User: The target is a DUF4136 domain-containing protein from Bacteroides.

Target sequence: MLLVCTPMLFAGNINDLFEKWKKDYQKSELVKWEEKIATEKDNAEIREESGIADLSVKKGEGFESSSAEVAKVLRADMANLKIDQPFVPIFNQKLPDNTLITILGHKGSKNWDKAYIVVVDKNNKSTVFRVEGSLSDASYKEHIESTVAMINQMAAMMSMMK

Starting minibinder: HPRLRELKRQAREAYEEFGRIFYAIILFIVGGGPEKVREMGYEPETLLDLFDELKRVHRRFLELFRQIMELRREIAREERRRS

Modelled complex:
């Protein structure tokens, strides 16, 4: 008989969950695992198109999946996730169509240095990524905080309309 | 009230579109370009196009919210007049 007695090793922070998913899925046929090292050309395009002069991406890795079993695991893991410093929710909503979107930032010692993306759509298509890069705190405040405020405002308004 | 129900439906759709556009922005950044975003059915030329769409949908949501709250007040006034 299986008993779960120490779930803390599975439900740590989002990076712990990502490492769990990497261990479980990196070589699994249930997902399409992807890794990409960003080039200087990639970063020049990102900065030009975003207008954020100090944004850079070093590496992205993660997966896509059409497996309903993977979607179920992701939804359960995200439901049990506790979000504490140094992780900051940029977007963390379940939309009315049951799509789950979670985007967390990680503030390193000097800059924002990682982002974690978890999306499970209404058709159980999943996308999970860990992005390593750099964004100054000044640029985060200038470009990201207003978006976070908009998201929080809209979520509150959705609750009021119920 | 059919009008209130329709406005709420439109507001829900705008909120969902906001979420999808924000996800598209992240895919643009992570993918280093528009390829994954086009798979979602968007045709951005630049990342700024997606941010512009995000702002447009946000404004549309706010206007719908305003109309919903105004209509609720009007319905409440009508119900008092009929008592």
């Amino acid at each position: 008989m299986l008993l779960v007695c120490t779930p803390m090793l599975f439900a740590g922070n989002i990076n712990d969950l990502f490492e769990k998913w990497k261990k479980d899925y990196q070589k699994s046929e249930l997902v399409k695992w992807e890794e990409k090292i960003a080039t200087e050309k990639d970063n020049a395009e990102i900065r030009e198109e975003s207008g954020i002069a100090d944004l850079s991406v070093k590496k992205g890795e993660g997966f896509e999946s059409s497996s309903a079993e993977v979607a179920k695991v992701l939804r359960a893991d995200m439901a049990n996730l506790k979000i504490d410093q140094p992780f900051v929710p940029i977007f963390n909503q379940k939309l009315p169509d049951n799509t789950l979107i979670t985007i967390l930032g990680h503030k390193g010692s000097k800059n924002w240095d990682k982002a974690y993306i978890v999306v499970v759509d209404k058709n159980n298509k999943s996308t999970v990524f860990r992005v390593e890069g750099s964004l100054s705190d000044a640029s985060y405040k200038e470009h990201i905080e207003s978006t976070v405020a908009m998201i929080n405002q809209m979520a509150a308004m959705m609750s009021m309309m119920k | 009230h059919p009008r209130l129900r329709e406005l709420k439906r439109q507001a829900r759709e705008a909120y969902e579109e906001f979420g999808r556009i924000f996800y598209a922005i992240i895919l643009f950044i992570v993918g280093g370009g528009p390829e994954k975003v086009r798979e979602m059915g968007y045709e951005p030329e630049t990342l700024l196009d997606l941010f512009d769409e995000l702002k447009r949908v946000h404004r549309r949501f706010l206007e719908l919210f305003r109309q919903i709250m105004e209509l609720r007040r009007e319905i409440a006034r009508e119900e008092r007049r009929r008592s």

All structures and binding outcomes here are computed predictions, not laboratory measurements.

What do the binder substitutions p.Gly33Ala and p.Thr46His do in the first trial?

Model: The modelled interface improves, and both carry forward. Neither loop position holds a contact with the target, before or after. Binder Phe18 gains target Thr147 and Met150 while binder Lys36 loses its salt bridge to target Glu64, so the benefit may be indirect.

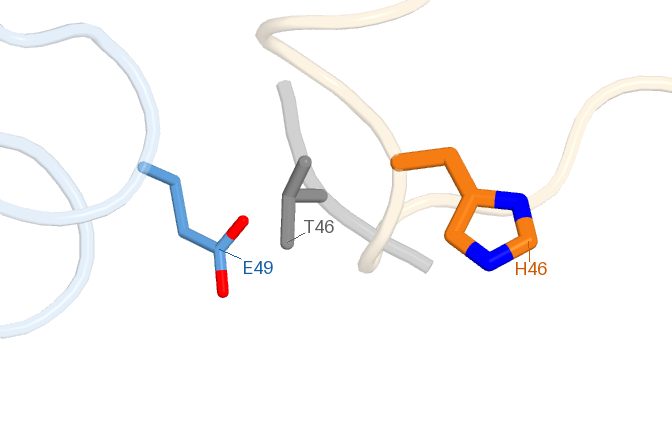
Binder p.Thr46His near target Glu49, with the old side chain gray, the new one orange and target residues blue. Here and below, any dashes link polar atoms that lie close in one sampled model; only those that persist from model to model count as bonds in the text.

User: What about p.Arg12Met with p.His58Ile?

Model: This is a poorer predicted binder. Position 12 keeps its partners. In helix 3, isoleucine still meets target Met150 and Met154 but cannot reproduce histidine's hydrogen bond to Gln153. Binder Tyr15 and Glu16 also lose hydrogen bonds, which may contribute.

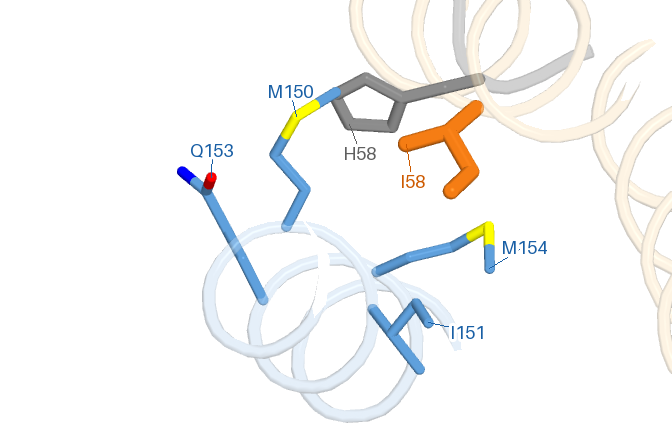
Binder p.His58Ile with target Met150, Ile151, Gln153 and Met154.

User: And p.Tyr23Phe with p.Leu27Phe, in helix 1?

Model: The calculation disfavors them. Binder Phe27 newly reaches target Thr127 and Phe129, but binder Phe23 lacks the hydroxyl that bonded to that threonine. The extra packing may not repay the loss.

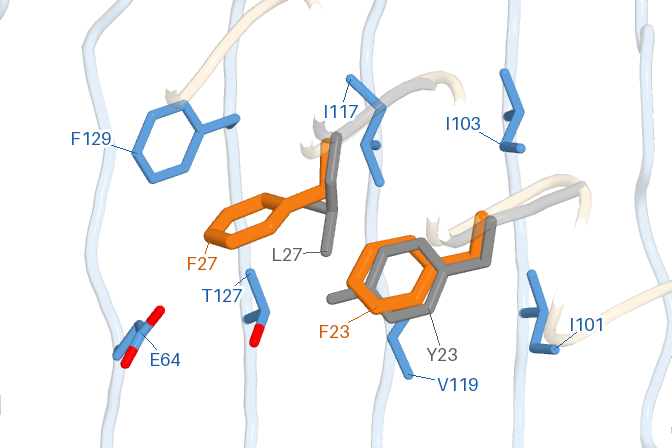
Binder p.Tyr23Phe and p.Leu27Phe with target Ile117, Val119, Thr127 and Phe129.

User: How do p.Gly41Lys and p.Pro44Gly fare?

Model: The design is predicted to bind more weakly. These loop substitutions cost only proline's glancing touch on target Glu49, which explains little. Altered loop flexibility is a possible cause.

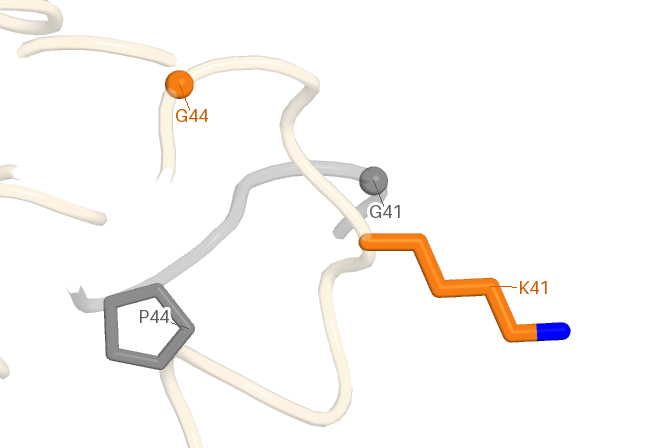
Binder p.Gly41Lys and p.Pro44Gly, with the old binder overlaid on the new pose.

User: What does p.Val37Leu do?

Model: Predicted binding is essentially unchanged, so valine stays. Neither side chain engages the target consistently from this spot in helix 2.

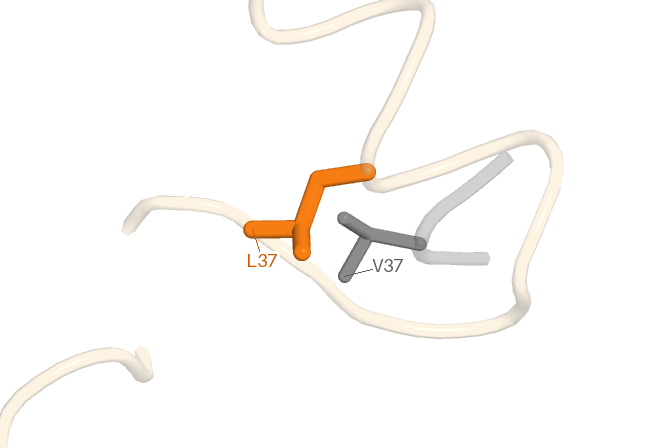
Binder p.Val37Leu, with no target residue near enough to draw.

User: And p.Leu48Met with p.Phe51Pro, in helix 3?

Model: The prediction is about level, and neither is kept. Position 48 shifts from target Ser50 to Glu49, and position 51 stops grazing target Ser50. Binder Leu47 loses its packing while binder Lys36 regains its salt bridge to target Glu64, perhaps balancing out.

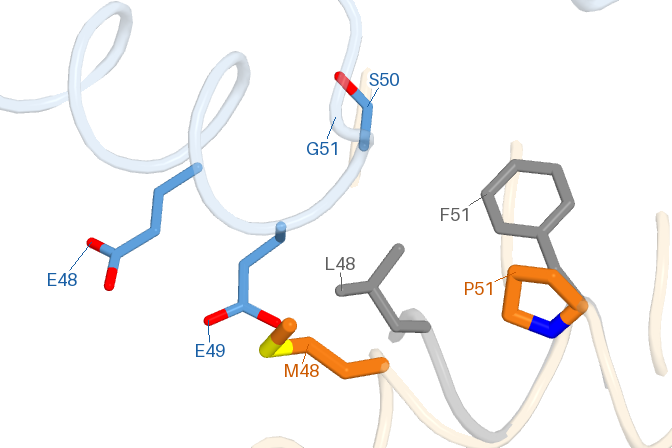
Binder p.Leu48Met and p.Phe51Pro beside target Glu49 and Ser50.

User: What happens with p.Leu54Ala?

Model: It is predicted to bind more tightly and becomes the best design so far. This helix 3 leucine only brushes target Thr147, and alanine makes no lasting contact. Binder Tyr15 gains target Ile151, and binder Phe22 moves from that residue to target Val148, though binder Tyr23 loses its hydrogen bond. A smaller side chain may let the helices settle differently.

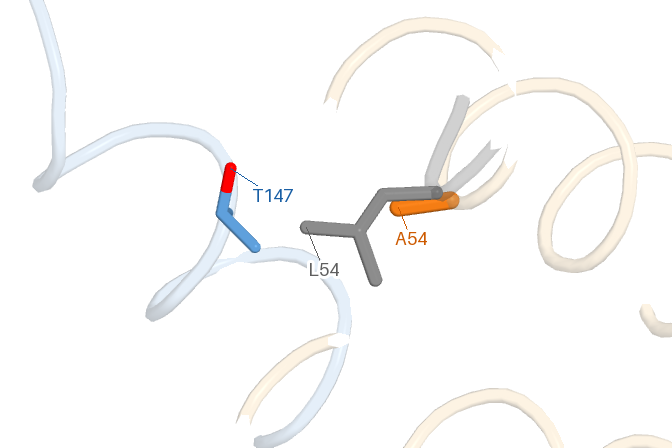
Binder p.Leu54Ala beside target Thr147.

User: How about p.Tyr23Arg with p.Glu35Gly?

Model: The modelled interface deteriorates. Arginine keeps target Val119 but loses Ile117, and binder Tyr15 and Glu16 lose hydrogen bonds. Position 35 has no stable partner either way. A charged chain may suit this hydrophobic patch less than a ring, but this trial cannot separate the substitutions.

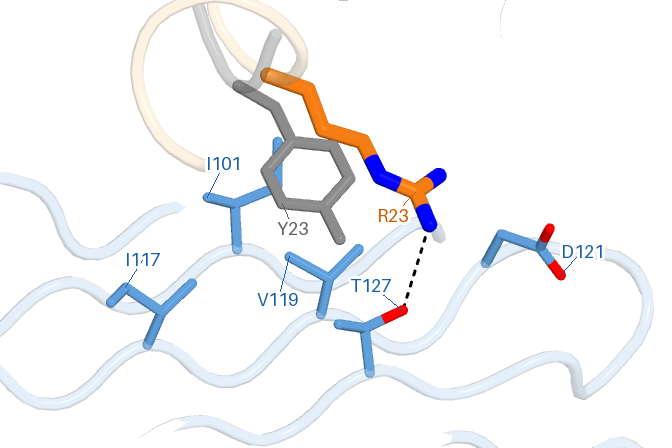
Binder p.Tyr23Arg with target Ile117, Val119, Asp121 and Thr127.

User: And p.Leu47Arg?

Model: The calculation shows no real preference, so leucine stays. Leucine rests against target Ser50 and forms a backbone hydrogen bond with Glu49, whereas arginine simply lies against that glutamate. Binder Tyr23 regains a hydrogen bond as binder Tyr15 loses one, possibly an even trade.

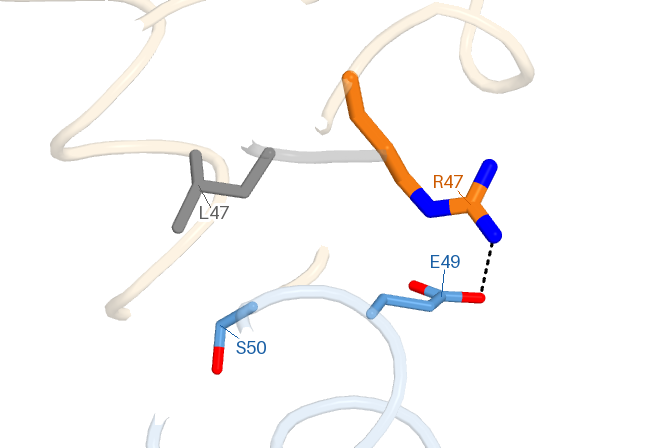
Binder p.Leu47Arg with target Glu49 and Ser50.

User: What about p.Gly32Ala with p.Val37Leu?

Model: This is a better predicted binder, and both join the best design so far. Neither position contacts the target steadily. Binder Phe22 recovers target Ile151 and binder Lys36 hydrogen-bonds to target Thr127, while binder Tyr15 loses target Gln93 and Ile151. Alanine may stiffen its loop, but it is untested alone, and the neutral result for p.Val37Leu comes from an earlier design.

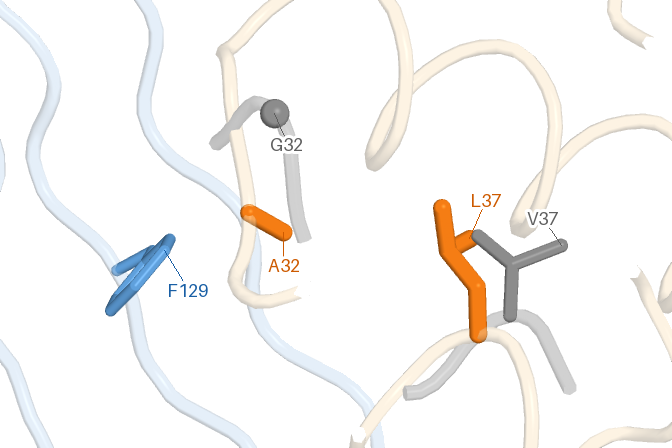
Binder p.Gly32Ala and p.Val37Leu near target Phe129, with the old binder overlaid on the new pose.

User: How does p.Tyr23Arg fare with p.Glu45Gly?

Model: The pair is disfavored by the calculation. Arginine forms a salt bridge with target Asp121 but gives up Ile117 and the hydrogen bond to Thr127, which tyrosine makes again in the best design so far. Loop position 45 skims target Glu49 either way.

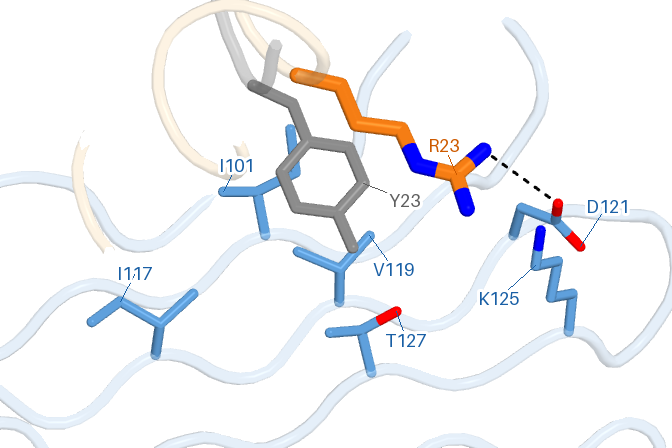
Binder p.Tyr23Arg among target Ile117, Val119, Asp121 and Lys125.

User: And p.Tyr23Arg alone?

Model: It is predicted to bind more weakly, showing that this substitution suffices for a setback. The salt bridge to target Asp121 apparently cannot replace tyrosine's contacts with target Ile117 and Thr127.

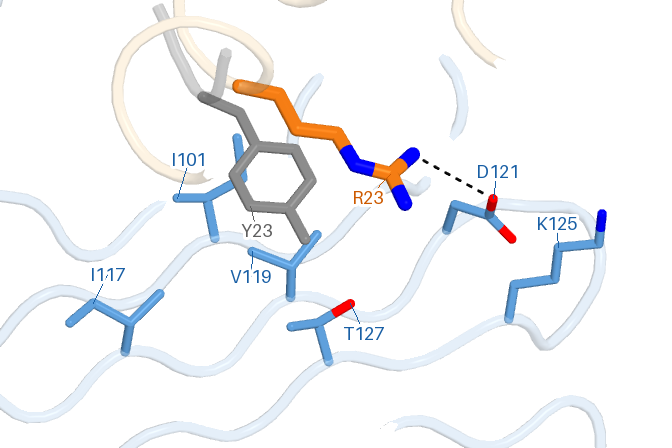
Binder p.Tyr23Arg facing target Ile117, Asp121 and Thr127.

User: What do p.Ile29Phe and p.Glu45Gly do together?

Model: The modelled interface deteriorates sharply. Phenylalanine keeps isoleucine's partners, target Leu55 and Ile144, and position 45 remains marginal. Farther along helix 1, however, binder Arg12, Tyr15 and Glu16 lose interactions with target Pro96, Leu95 and Asp97, respectively. The bulkier ring may displace the helix, though glycine could contribute.

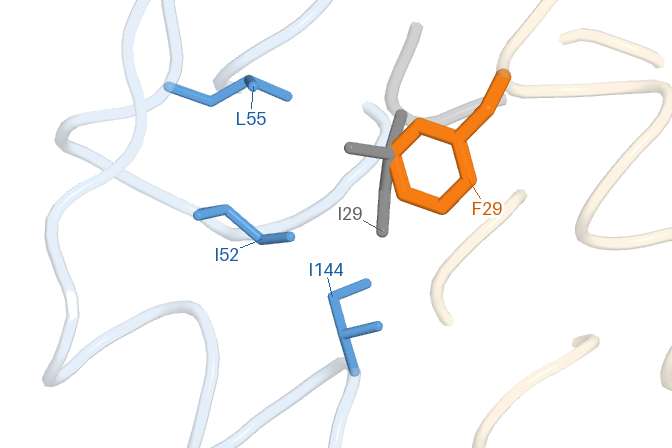
Binder p.Ile29Phe with target Ile52, Leu55 and Ile144.

User: And p.Tyr15Gly with p.Phe65Trp?

Model: This is a far poorer predicted binder. Glycine abandons tyrosine's packing against target Leu95, Pro96, Met154, Ala155 and Met158, while tryptophan keeps target Met157 and Met161 but loses Met160. An emptied hydrophobic site and a floppier helix 1 are plausible causes, although neither substitution is isolated.

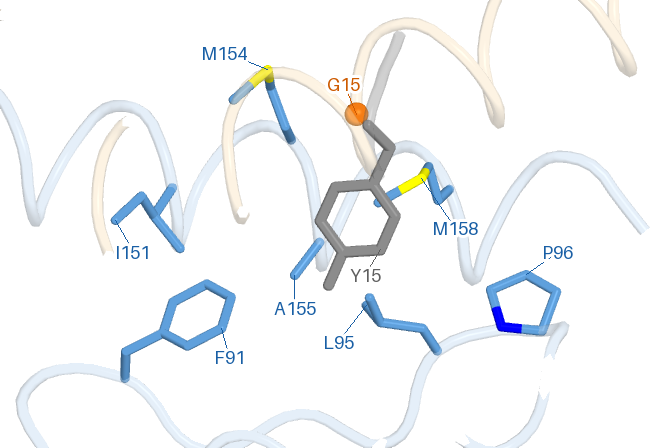
Binder p.Tyr15Gly with target Leu95, Pro96, Met154 and Met158.

User: What about p.Tyr15Trp with p.Phe61Tyr?

Model: The design is predicted to bind more weakly. Tryptophan adds target Phe91 and Gln93, and the new tyrosine adds target Met161 and hydrogen bonds to the backbone of Met154 and Met158. Yet binder Phe18, Phe22 and Ile29 lose target Thr147, Val148 and Ile144, respectively. Extra bulk here may loosen the fit elsewhere.

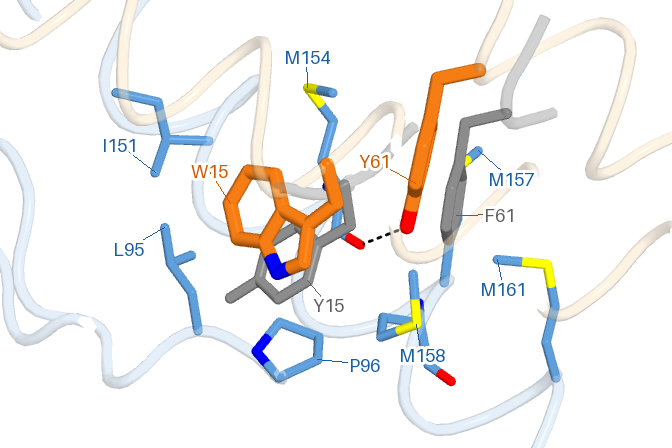
Binder p.Tyr15Trp and p.Phe61Tyr with target Leu95, Met154, Met158 and Met161.

User: Which design is best overall?

Model: The one carrying p.Gly32Ala, p.Gly33Ala, p.Val37Leu, p.Thr46His and p.Leu54Ala. It is a far better predicted binder than the start, with a confidently modelled interface.

Its sequence: HPRLRELKRQAREAYEEFGRIFYAIILFIVGAAPEKLREMGYEPEHLLDLFDEAKRVHRRFLELFRQIMELRREIAREERRRS

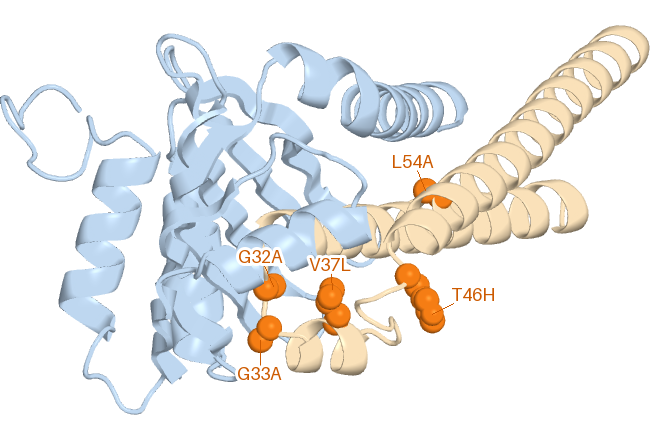
The whole complex, target pale blue and binder pale orange, with side chains that differ from the start as orange spheres.

User: What does this target want from a binder?

Model: The predictions favor a largely hydrophobic face. On binder helix 1, aromatic Tyr15, Phe18 and Phe22 cover the target helix around Ile151 and Met154 and nearby strands, followed by aliphatic Ile26, Ile29 and Val30 on the binder. Binder Tyr23 offers a ring to target Ile117 and Val119 and a hydroxyl to Thr127. On binder helix 3, Phe61, Leu62, Phe65 and Ile68 meet the target's methionines, while His58 hydrogen-bonds to target Gln153.

The favored designs preserve these residues and vary positions with little direct contact. The predictions argue against arginine at binder position 23 and, less certainly because the substitutions come in pairs, against removing the ring at 15, losing hydrogen bonding at 23 or 58, or adding bulk at 15, 29, 61 or 65.